# Mutating a helical minibinder against a GyrI-like protein

The surface covered by this binder lay on a GyrI-like domain-containing protein from Actinomycetes. It ran from a helix bearing prolines and aromatic residues, across neighbouring strands, to loops with exposed acidic side chains. The 91-residue minibinder approached it with its second and third helices.

Target sequence: MRTDTLTSPLAVAGIALRTNNLEAAETIPPQWGAFFDGGGVTQIPHRLGDDVVAVYTAFANEGENNDGDYTFVIGCIVPEGSAPPQGLATVTVPASDRLVFPVAAGRPDLVGEAWQQIWARTDLAKTFVADFERYSAEGDIEISIGVRPQQ

Starting binder sequence: MSAEEEVEAALEEVRELKSMLPPGPISEFIRRLLDMAERILKKRLRFLRRKRDGDDDDDDDTLESMLKIGFIFAVYIITVAKDMLMRLLAQ

Predicted structure:
């Protein structure tokens, strides 16, 4: 786990889904399937690189918890302010302090466990504004959690 | 182990997990997850075999990158499906 700072907003364009934690096991994996079946990153011609980013945002209980509905977007980083292709959405991770949880390279099987450990932590100053996963072709896997500033 | 061998091993695991599915709606969902993983793995395998076999194709670097990330996702989905299946069988 490391600290990091997004000094400017991070825009992500992709396919959007409204879901919640009770339905996530049934709704999020098919959304990933739809992403790849639709052409993956090629659906996002203005993308900044080929990393795949999955964003959890627009929480019904923003600022408090992730127990309500939220928007899940799987896509790519794009220039801030760019218009998405027809049928896609853009979401923004605001400038913010982050806690970044690397998942061991080549171990995507550990991503679910990493989220469970993060969810069980009540000692993190989570903002519940926007959280994301980032996947690279080099095998990097990271989970980035928005937090209030820390000393 | 080569990338091709890793993909082949993942496909074998998909086949094994599918063979263990009992009847019922939870199993039908698990099968859908495994089918998604299988489609991604087969695309990756075809790409790798084309490259190995006289591939001088000018393949798009984006396609290769996407298939590598797809493999990461496929392994994750297999892990989710396996966990769901083990819990289902333990009932």

All structures and binding outcomes were computed, and none was measured. A script chose the mutations, making each candidate from the running best and comparing it with that design. Mutations always refer to the binder.

## p.Arg39Leu + p.Phe73Leu + p.Ile77Val

With these mutations, the binder was predicted to bind much less strongly than the starting design, which remained the running best. Binder Arg39 had formed a salt bridge with target Asp37, Phe73 had rested on target Trp32 and Phe36, and Ile77 on target Pro29. The candidate could not be placed reliably, so its contacts offered no way to apportion the loss.

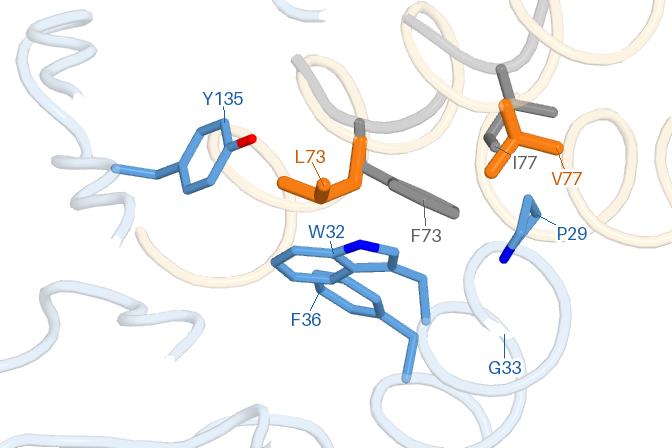
Mutations p.Phe73Leu and p.Ile77Val near target Pro29, Trp32 and Phe36, with old side chains gray, new ones orange and target residues blue. The close-ups each come from a single predicted structure, whose polar contacts are dashed; the text goes by what most predictions agree on, which may be fewer bonds.

## p.Phe73Met

The predicted change in binding was a large increase, and this candidate became the running best. On the third helix, methionine kept phenylalanine's contacts with target Trp32 and Phe36 and also reached Tyr135. A nonpolar chain may have fitted among these aromatic residues better than a rigid ring. Binder Phe29 and Leu33 also gained target Pro30, and Tyr76 gained target Pro29, although some contacts disappeared, including the hydrogen bond from Thr62 to target Arg47.

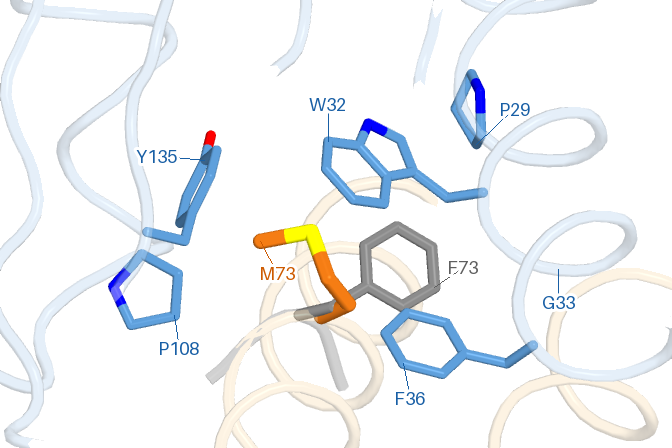
Mutation p.Phe73Met beside target Trp32, Phe36 and Tyr135.

## p.Lys43Arg

The computed effect on binding was essentially neutral, and the mutation was not kept. On the second helix, lysine had only grazed target Phe36, whereas arginine formed a hydrogen bond to its backbone. An exposed hydrogen bond largely replaces one made to water, which may explain the lack of benefit.

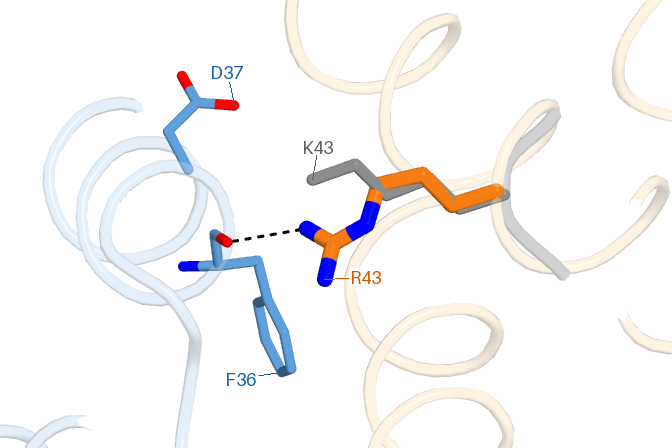
Mutation p.Lys43Arg near target Phe36 and Asp37.

## p.Ile72Ser + p.Val75Ser + p.Thr79Tyr

This candidate was expected to bind far less strongly and was discarded. Binder Ser72 kept target Pro108 but lost Tyr135, and Ser75 scarcely reached the Pro108 that valine had covered. Tyr79 lay against target Asp109, as threonine had. The small serines probably left the proline poorly covered, although no mutation was tested separately.

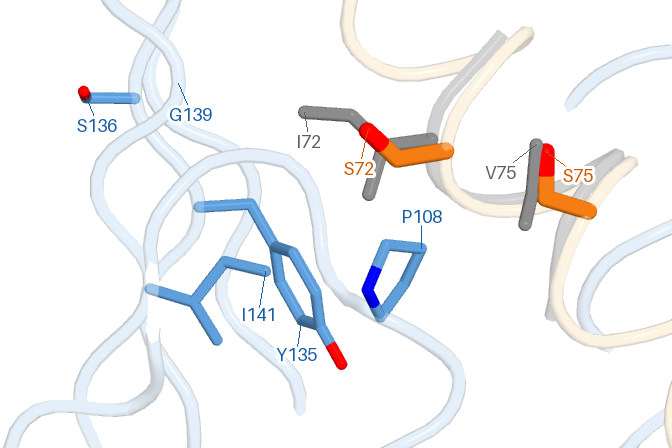
Mutations p.Ile72Ser and p.Val75Ser near target Pro108 and Tyr135.

## p.Arg39Gln + p.Lys43Tyr + p.Ile69Tyr

Predicted binding showed a large decrease, leaving the running best unchanged. No dependable complex emerged. Glutamine lacked the charge that binder Arg39 had offered target Asp37, and position 43 had been marginal. Binder Ile69 had nestled among target Val52, Tyr135, Ser136 and Ala137, where tyrosine may have been too bulky.

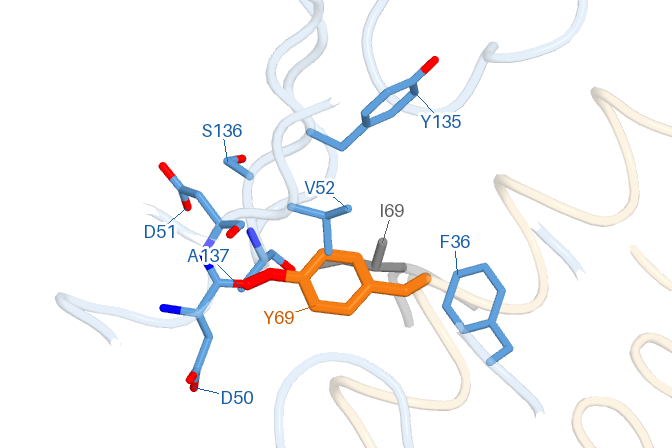
Mutation p.Ile69Tyr near target Val52, Tyr135, Ser136 and Ala137.

## p.Leu33Val + p.Ile40Thr + p.Ile69Leu

The modelled effect on binding was strongly negative, and the candidate was dropped. Binder Val33 kept target Pro30 but lost Pro29, while Thr40 hardly reached target Phe36, against which isoleucine had packed. Leu69 retained target Val52 and Tyr135 but lost Ser136 and Ala137. Each mutation thus thinned the packing. Leucine matches isoleucine in size, suggesting that shape mattered at position 69.

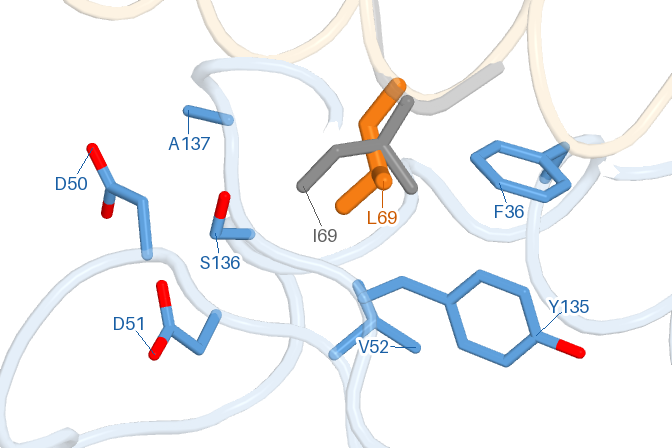
Mutation p.Ile69Leu near target Val52, Tyr135, Ser136 and Ala137.

## p.Leu33Phe + p.Ile69Val + p.Ile77Met

With these mutations, the binder was predicted to bind much more weakly, so none was retained. Its position on the target was too uncertain to interpret. Binder Leu33 had covered target Pro29 and Pro30, while Ile77 had only brushed the same helix. Valine may have underfilled the space beside target Val52 and Tyr135, but either enlargement could also have interfered.

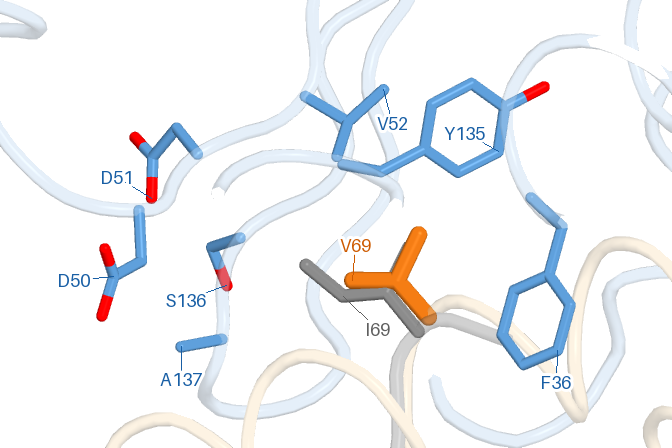
Mutation p.Ile69Val near target Val52 and Tyr135.

## p.Phe29Gln + p.Leu33Phe + p.Met73Pro

The predicted change in binding was a decrease, and the running best stood. Binder Gln29 lost target Pro30 and only skimmed Glu26, while Phe33 kept both target prolines and added Glu26. Pro73 still met target Trp32 and Phe36 but not Tyr135. Proline lacks a backbone amide hydrogen and may also have strained the third helix.

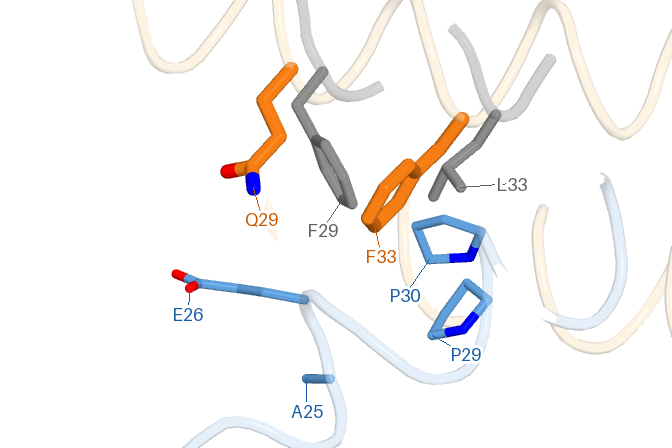
Mutations p.Leu33Phe and p.Phe29Gln near target Glu26, Pro29 and Pro30.

## p.Lys43Leu + p.Lys68Arg + p.Val80Leu

The computed effect on binding was strongly negative, and the candidate was set aside. Binder Lys43 had lain near target Phe36, Lys68 against target Ala137 and Val80 against target Pro29. The prediction gave no trustworthy arrangement, and these modest former contacts did not explain so large a loss.

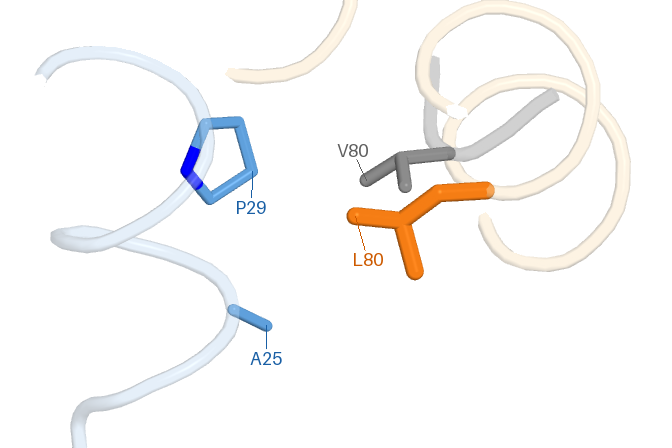
Mutation p.Val80Leu near target Ala25 and Pro29.

## p.Phe29Arg + p.Met36Phe + p.Met66Ile

This candidate was expected to bind far less strongly and was not kept. Binder Arg29 traded packing on target Glu26 and Pro30 for a salt bridge to Glu26. Phe36 of the binder kept target Pro30 and Gly33 and added Asp37. Ile66 held target Phe36 and Val41 but lost Gly39 and Gly40, and binder Thr62 lost its hydrogen bond to target Asp50. The new charge pair apparently could not offset the other changes.

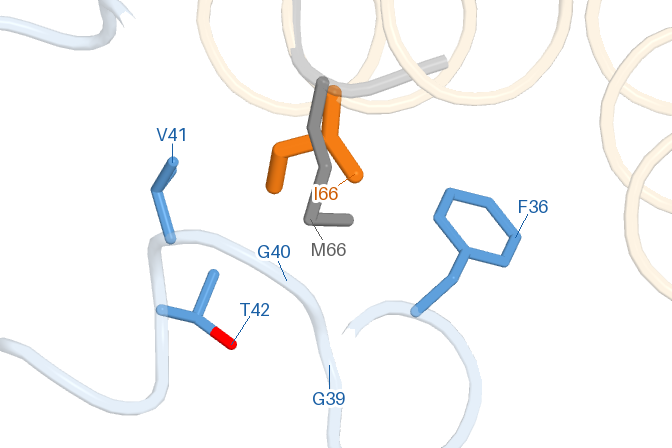
Mutation p.Met66Ile near target Phe36, Gly39, Gly40 and Val41.

## p.Ile72Arg

Predicted binding showed a large decrease, so isoleucine stayed. Arginine kept target Pro108 and reached Gly106 but left Tyr135. Binder Val75 also lost target Pro108, Tyr76 lost target Trp32 and Lys68 lost target Ala137, despite gains along the second helix. In this setting, arginine seemed to disturb neighbouring packing without finding a hydrogen-bond partner on the target.

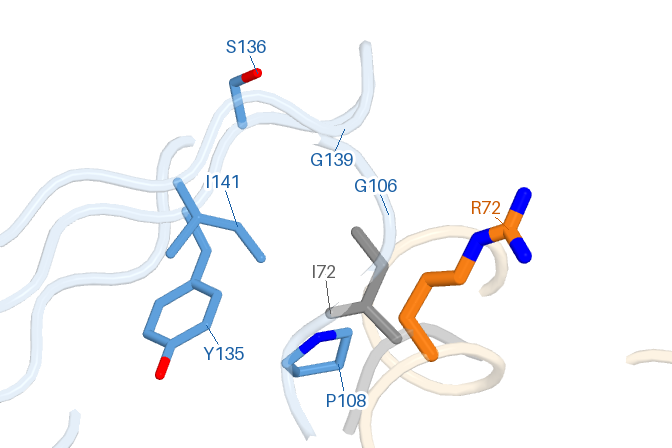
Mutation p.Ile72Arg near target Gly106, Pro108 and Tyr135.

## p.Phe29Arg + p.Met36Ser + p.Thr62Lys

The modelled effect on binding was negative, and the running best was retained. Binder Arg29 again paired with target Glu26 while losing Pro30. Ser36 gave up methionine's packing on target Pro30 and only grazed Gly33. Lys62 lost threonine's hydrogen bond to target Asp50 and formed no salt bridge in exchange, so an opposite charge nearby did not ensure a pairing.

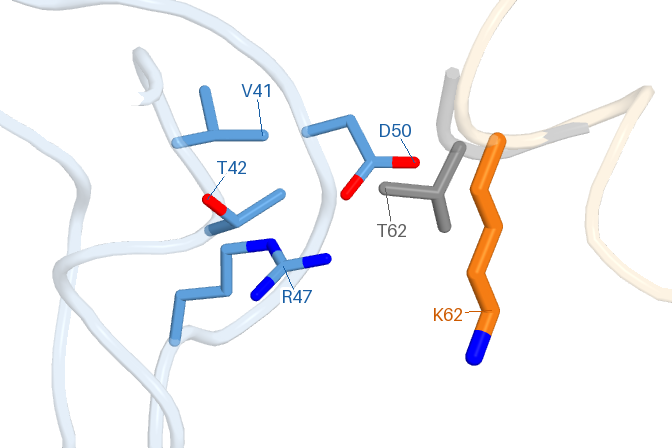
Mutation p.Thr62Lys near target Arg47 and Asp50.

## p.Lys43Arg + p.Lys68Leu + p.Thr79Arg

With these mutations, the binder was predicted to bind less strongly, and they were discarded. Binder Arg43 again bonded to the backbone of target Phe36, Leu68 shifted from target Ala137 to Gly139, and Arg79 turned packing on target Asp109 into a salt bridge. However, binder Leu33, Met66 and Ile69 each lost some packing. Since p.Lys43Arg alone had been neutral, the other mutations were the likelier cause.

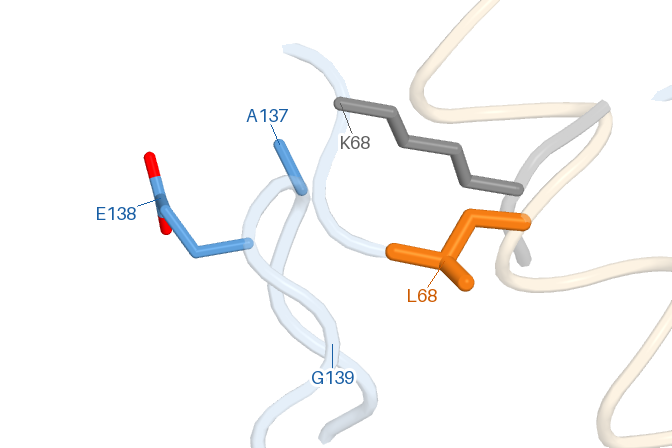
Mutation p.Lys68Leu near target Ala137, Glu138 and Gly139.

## p.Arg39Leu

The predicted change in binding was a decrease, and arginine was kept. Leucine removed the salt bridge to target Asp37 and made only glancing contact with it, although binder Ile77 gained target Pro29. This isolated mutation suggested that the charge pair was useful, consistent with the earlier losses when position 39 became uncharged.

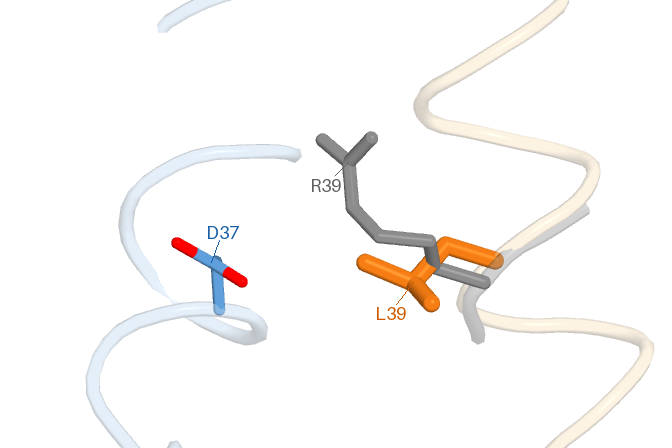
Mutation p.Arg39Leu beside target Asp37.

## p.Arg39Tyr + p.Ile69Tyr + p.Gly70Val

The computed effect on binding was strongly negative, and the running best did not change. No reliable binding mode was found. The candidate again removed the charge facing target Asp37 and put a ring into the space near target Val52. Valine also added bulk where binder Gly70 had just brushed target Phe36, so crowding was plausible but unconfirmed.

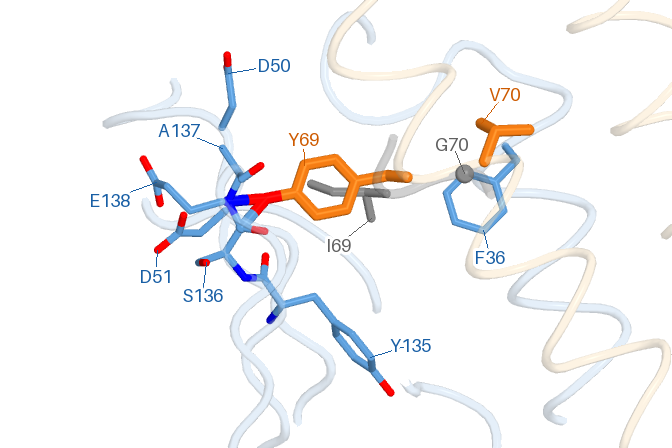
Mutations p.Ile69Tyr and p.Gly70Val near target Phe36, Tyr135 and Ala137.

## p.Thr62Ser + p.Ser65Ala + p.Met73Ile

This candidate was expected to bind more strongly and became the running best. Binder Ser62 preserved the hydrogen bond to target Asp50 without threonine's packing, while Ala65 settled against Asp50, which serine had hardly touched. Ile73 kept methionine's contacts with target Trp32, Phe36 and Tyr135. Alanine also favors helices more than serine does, but the gain could not be assigned to any one mutation.

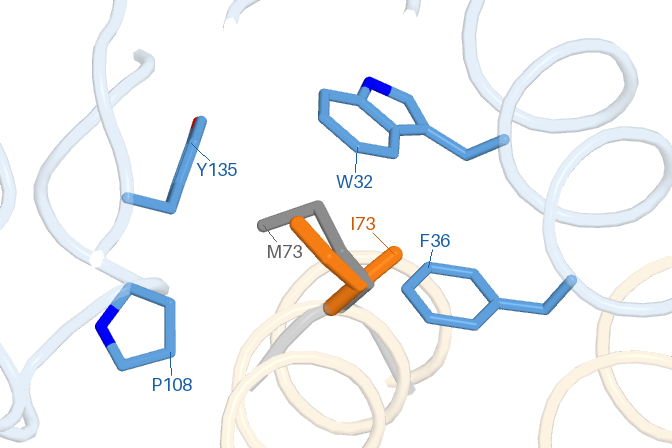
Mutation p.Met73Ile beside target Trp32, Phe36 and Tyr135.

## p.Met66Asn + p.Ile72Arg + p.Tyr76Trp

Predicted binding increased, and all these mutations entered the running best. Binder Asn66 kept methionine's packing on target Phe36, Gly40 and Val41 and added a hydrogen bond to the Val41 backbone. Arg72 left target Tyr135 and Ile141, lay along Gly106 and Pro108, and bonded to the backbone of Ser136 and Ala137. Trp76 extended tyrosine's coverage of target Pro29 and Trp32 to Pro108 and Asp109.

Alone, in an earlier background, p.Ile72Arg had been strongly unfavorable. Here it found backbone partners, and the larger tryptophan may have compensated as binder Val75 again lost target Pro108. The improvement belonged to the combination.

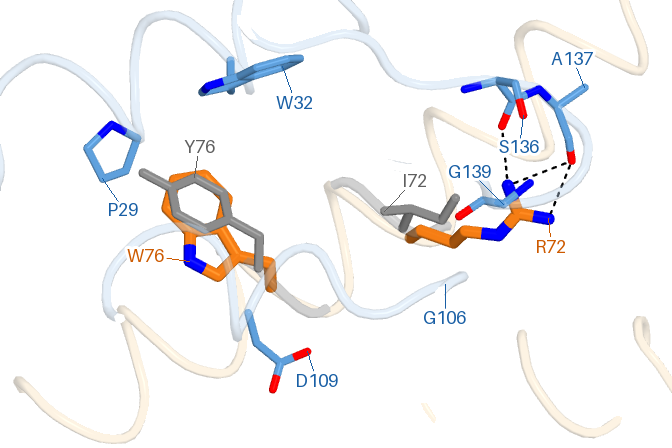
Mutations p.Ile72Arg and p.Tyr76Trp near target Pro29, Trp32, Asp109, Ser136 and Ala137.

## p.Ser62His + p.Asn66Gln + p.Ile69Ser

The modelled effect on binding was strongly negative, and the candidate was dropped. It could not be positioned with confidence. Histidine and glutamine changed the reach of the side chains that had bonded to target Asp50 and Val41. Serine removed most of binder Ile69's nonpolar surface from beside target Phe36, Val52 and Tyr135. Any of these could have contributed.

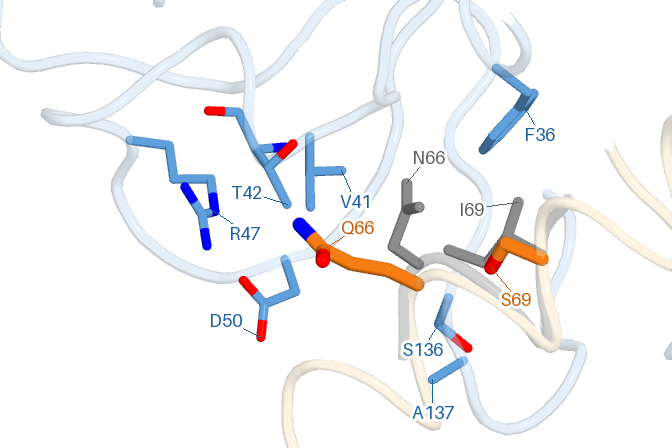
Mutations p.Ile69Ser and p.Asn66Gln near target Phe36, Val41 and Ala137, with the variant laid onto the earlier design's pose.

## The resulting design

The best design overall carried p.Thr62Ser + p.Ser65Ala + p.Met66Asn + p.Ile72Arg + p.Phe73Ile + p.Tyr76Trp. It had a confidently modelled interface and was predicted to bind far more strongly than the start.

Final binder sequence: MSAEEEVEAALEEVRELKSMLPPGPISEFIRRLLDMAERILKKRLRFLRRKRDGDDDDDDDSLEANLKIGFRIAVWIITVAKDMLMRLLAQ

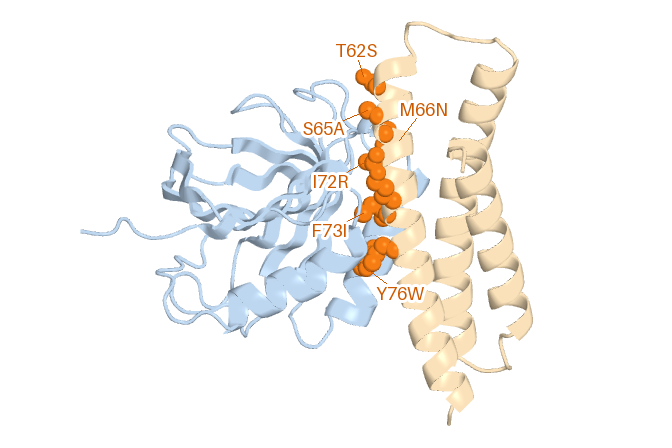
The final complex, with the target pale blue, the binder pale orange and side chains that differ from the start as orange spheres.

## What this target asked of a binder

The predictions favored a well-fitted nonpolar centre. At binder position 73, against target Trp32 and Phe36, methionine clearly surpassed phenylalanine, and isoleucine served in the best design. Every candidate replacing binder Ile69, beside target Val52 and Tyr135, fared far worse, although each carried other mutations. Binder Phe29, Leu33, Met36 and Ile40 supplied nonpolar cover for the target helix, and Trp76 spanned target Trp32 and Pro108.

Around this centre, the predictions favored precisely placed polar groups: binder Arg39 opposite target Asp37, a small hydroxyl side chain at 62 with alanine at 65 beside target Asp50, and Asn66 against the target Val41 backbone. Binder Arg72 was favored only in a design that also held Asn66 and Trp76.

The predictions argued against removing the charge at binder position 39, and against combinations that shrank nonpolar packing residues or put proline in the third helix. New salt bridges to target Glu26 or Asp109 did not rescue candidates that lost packing elsewhere.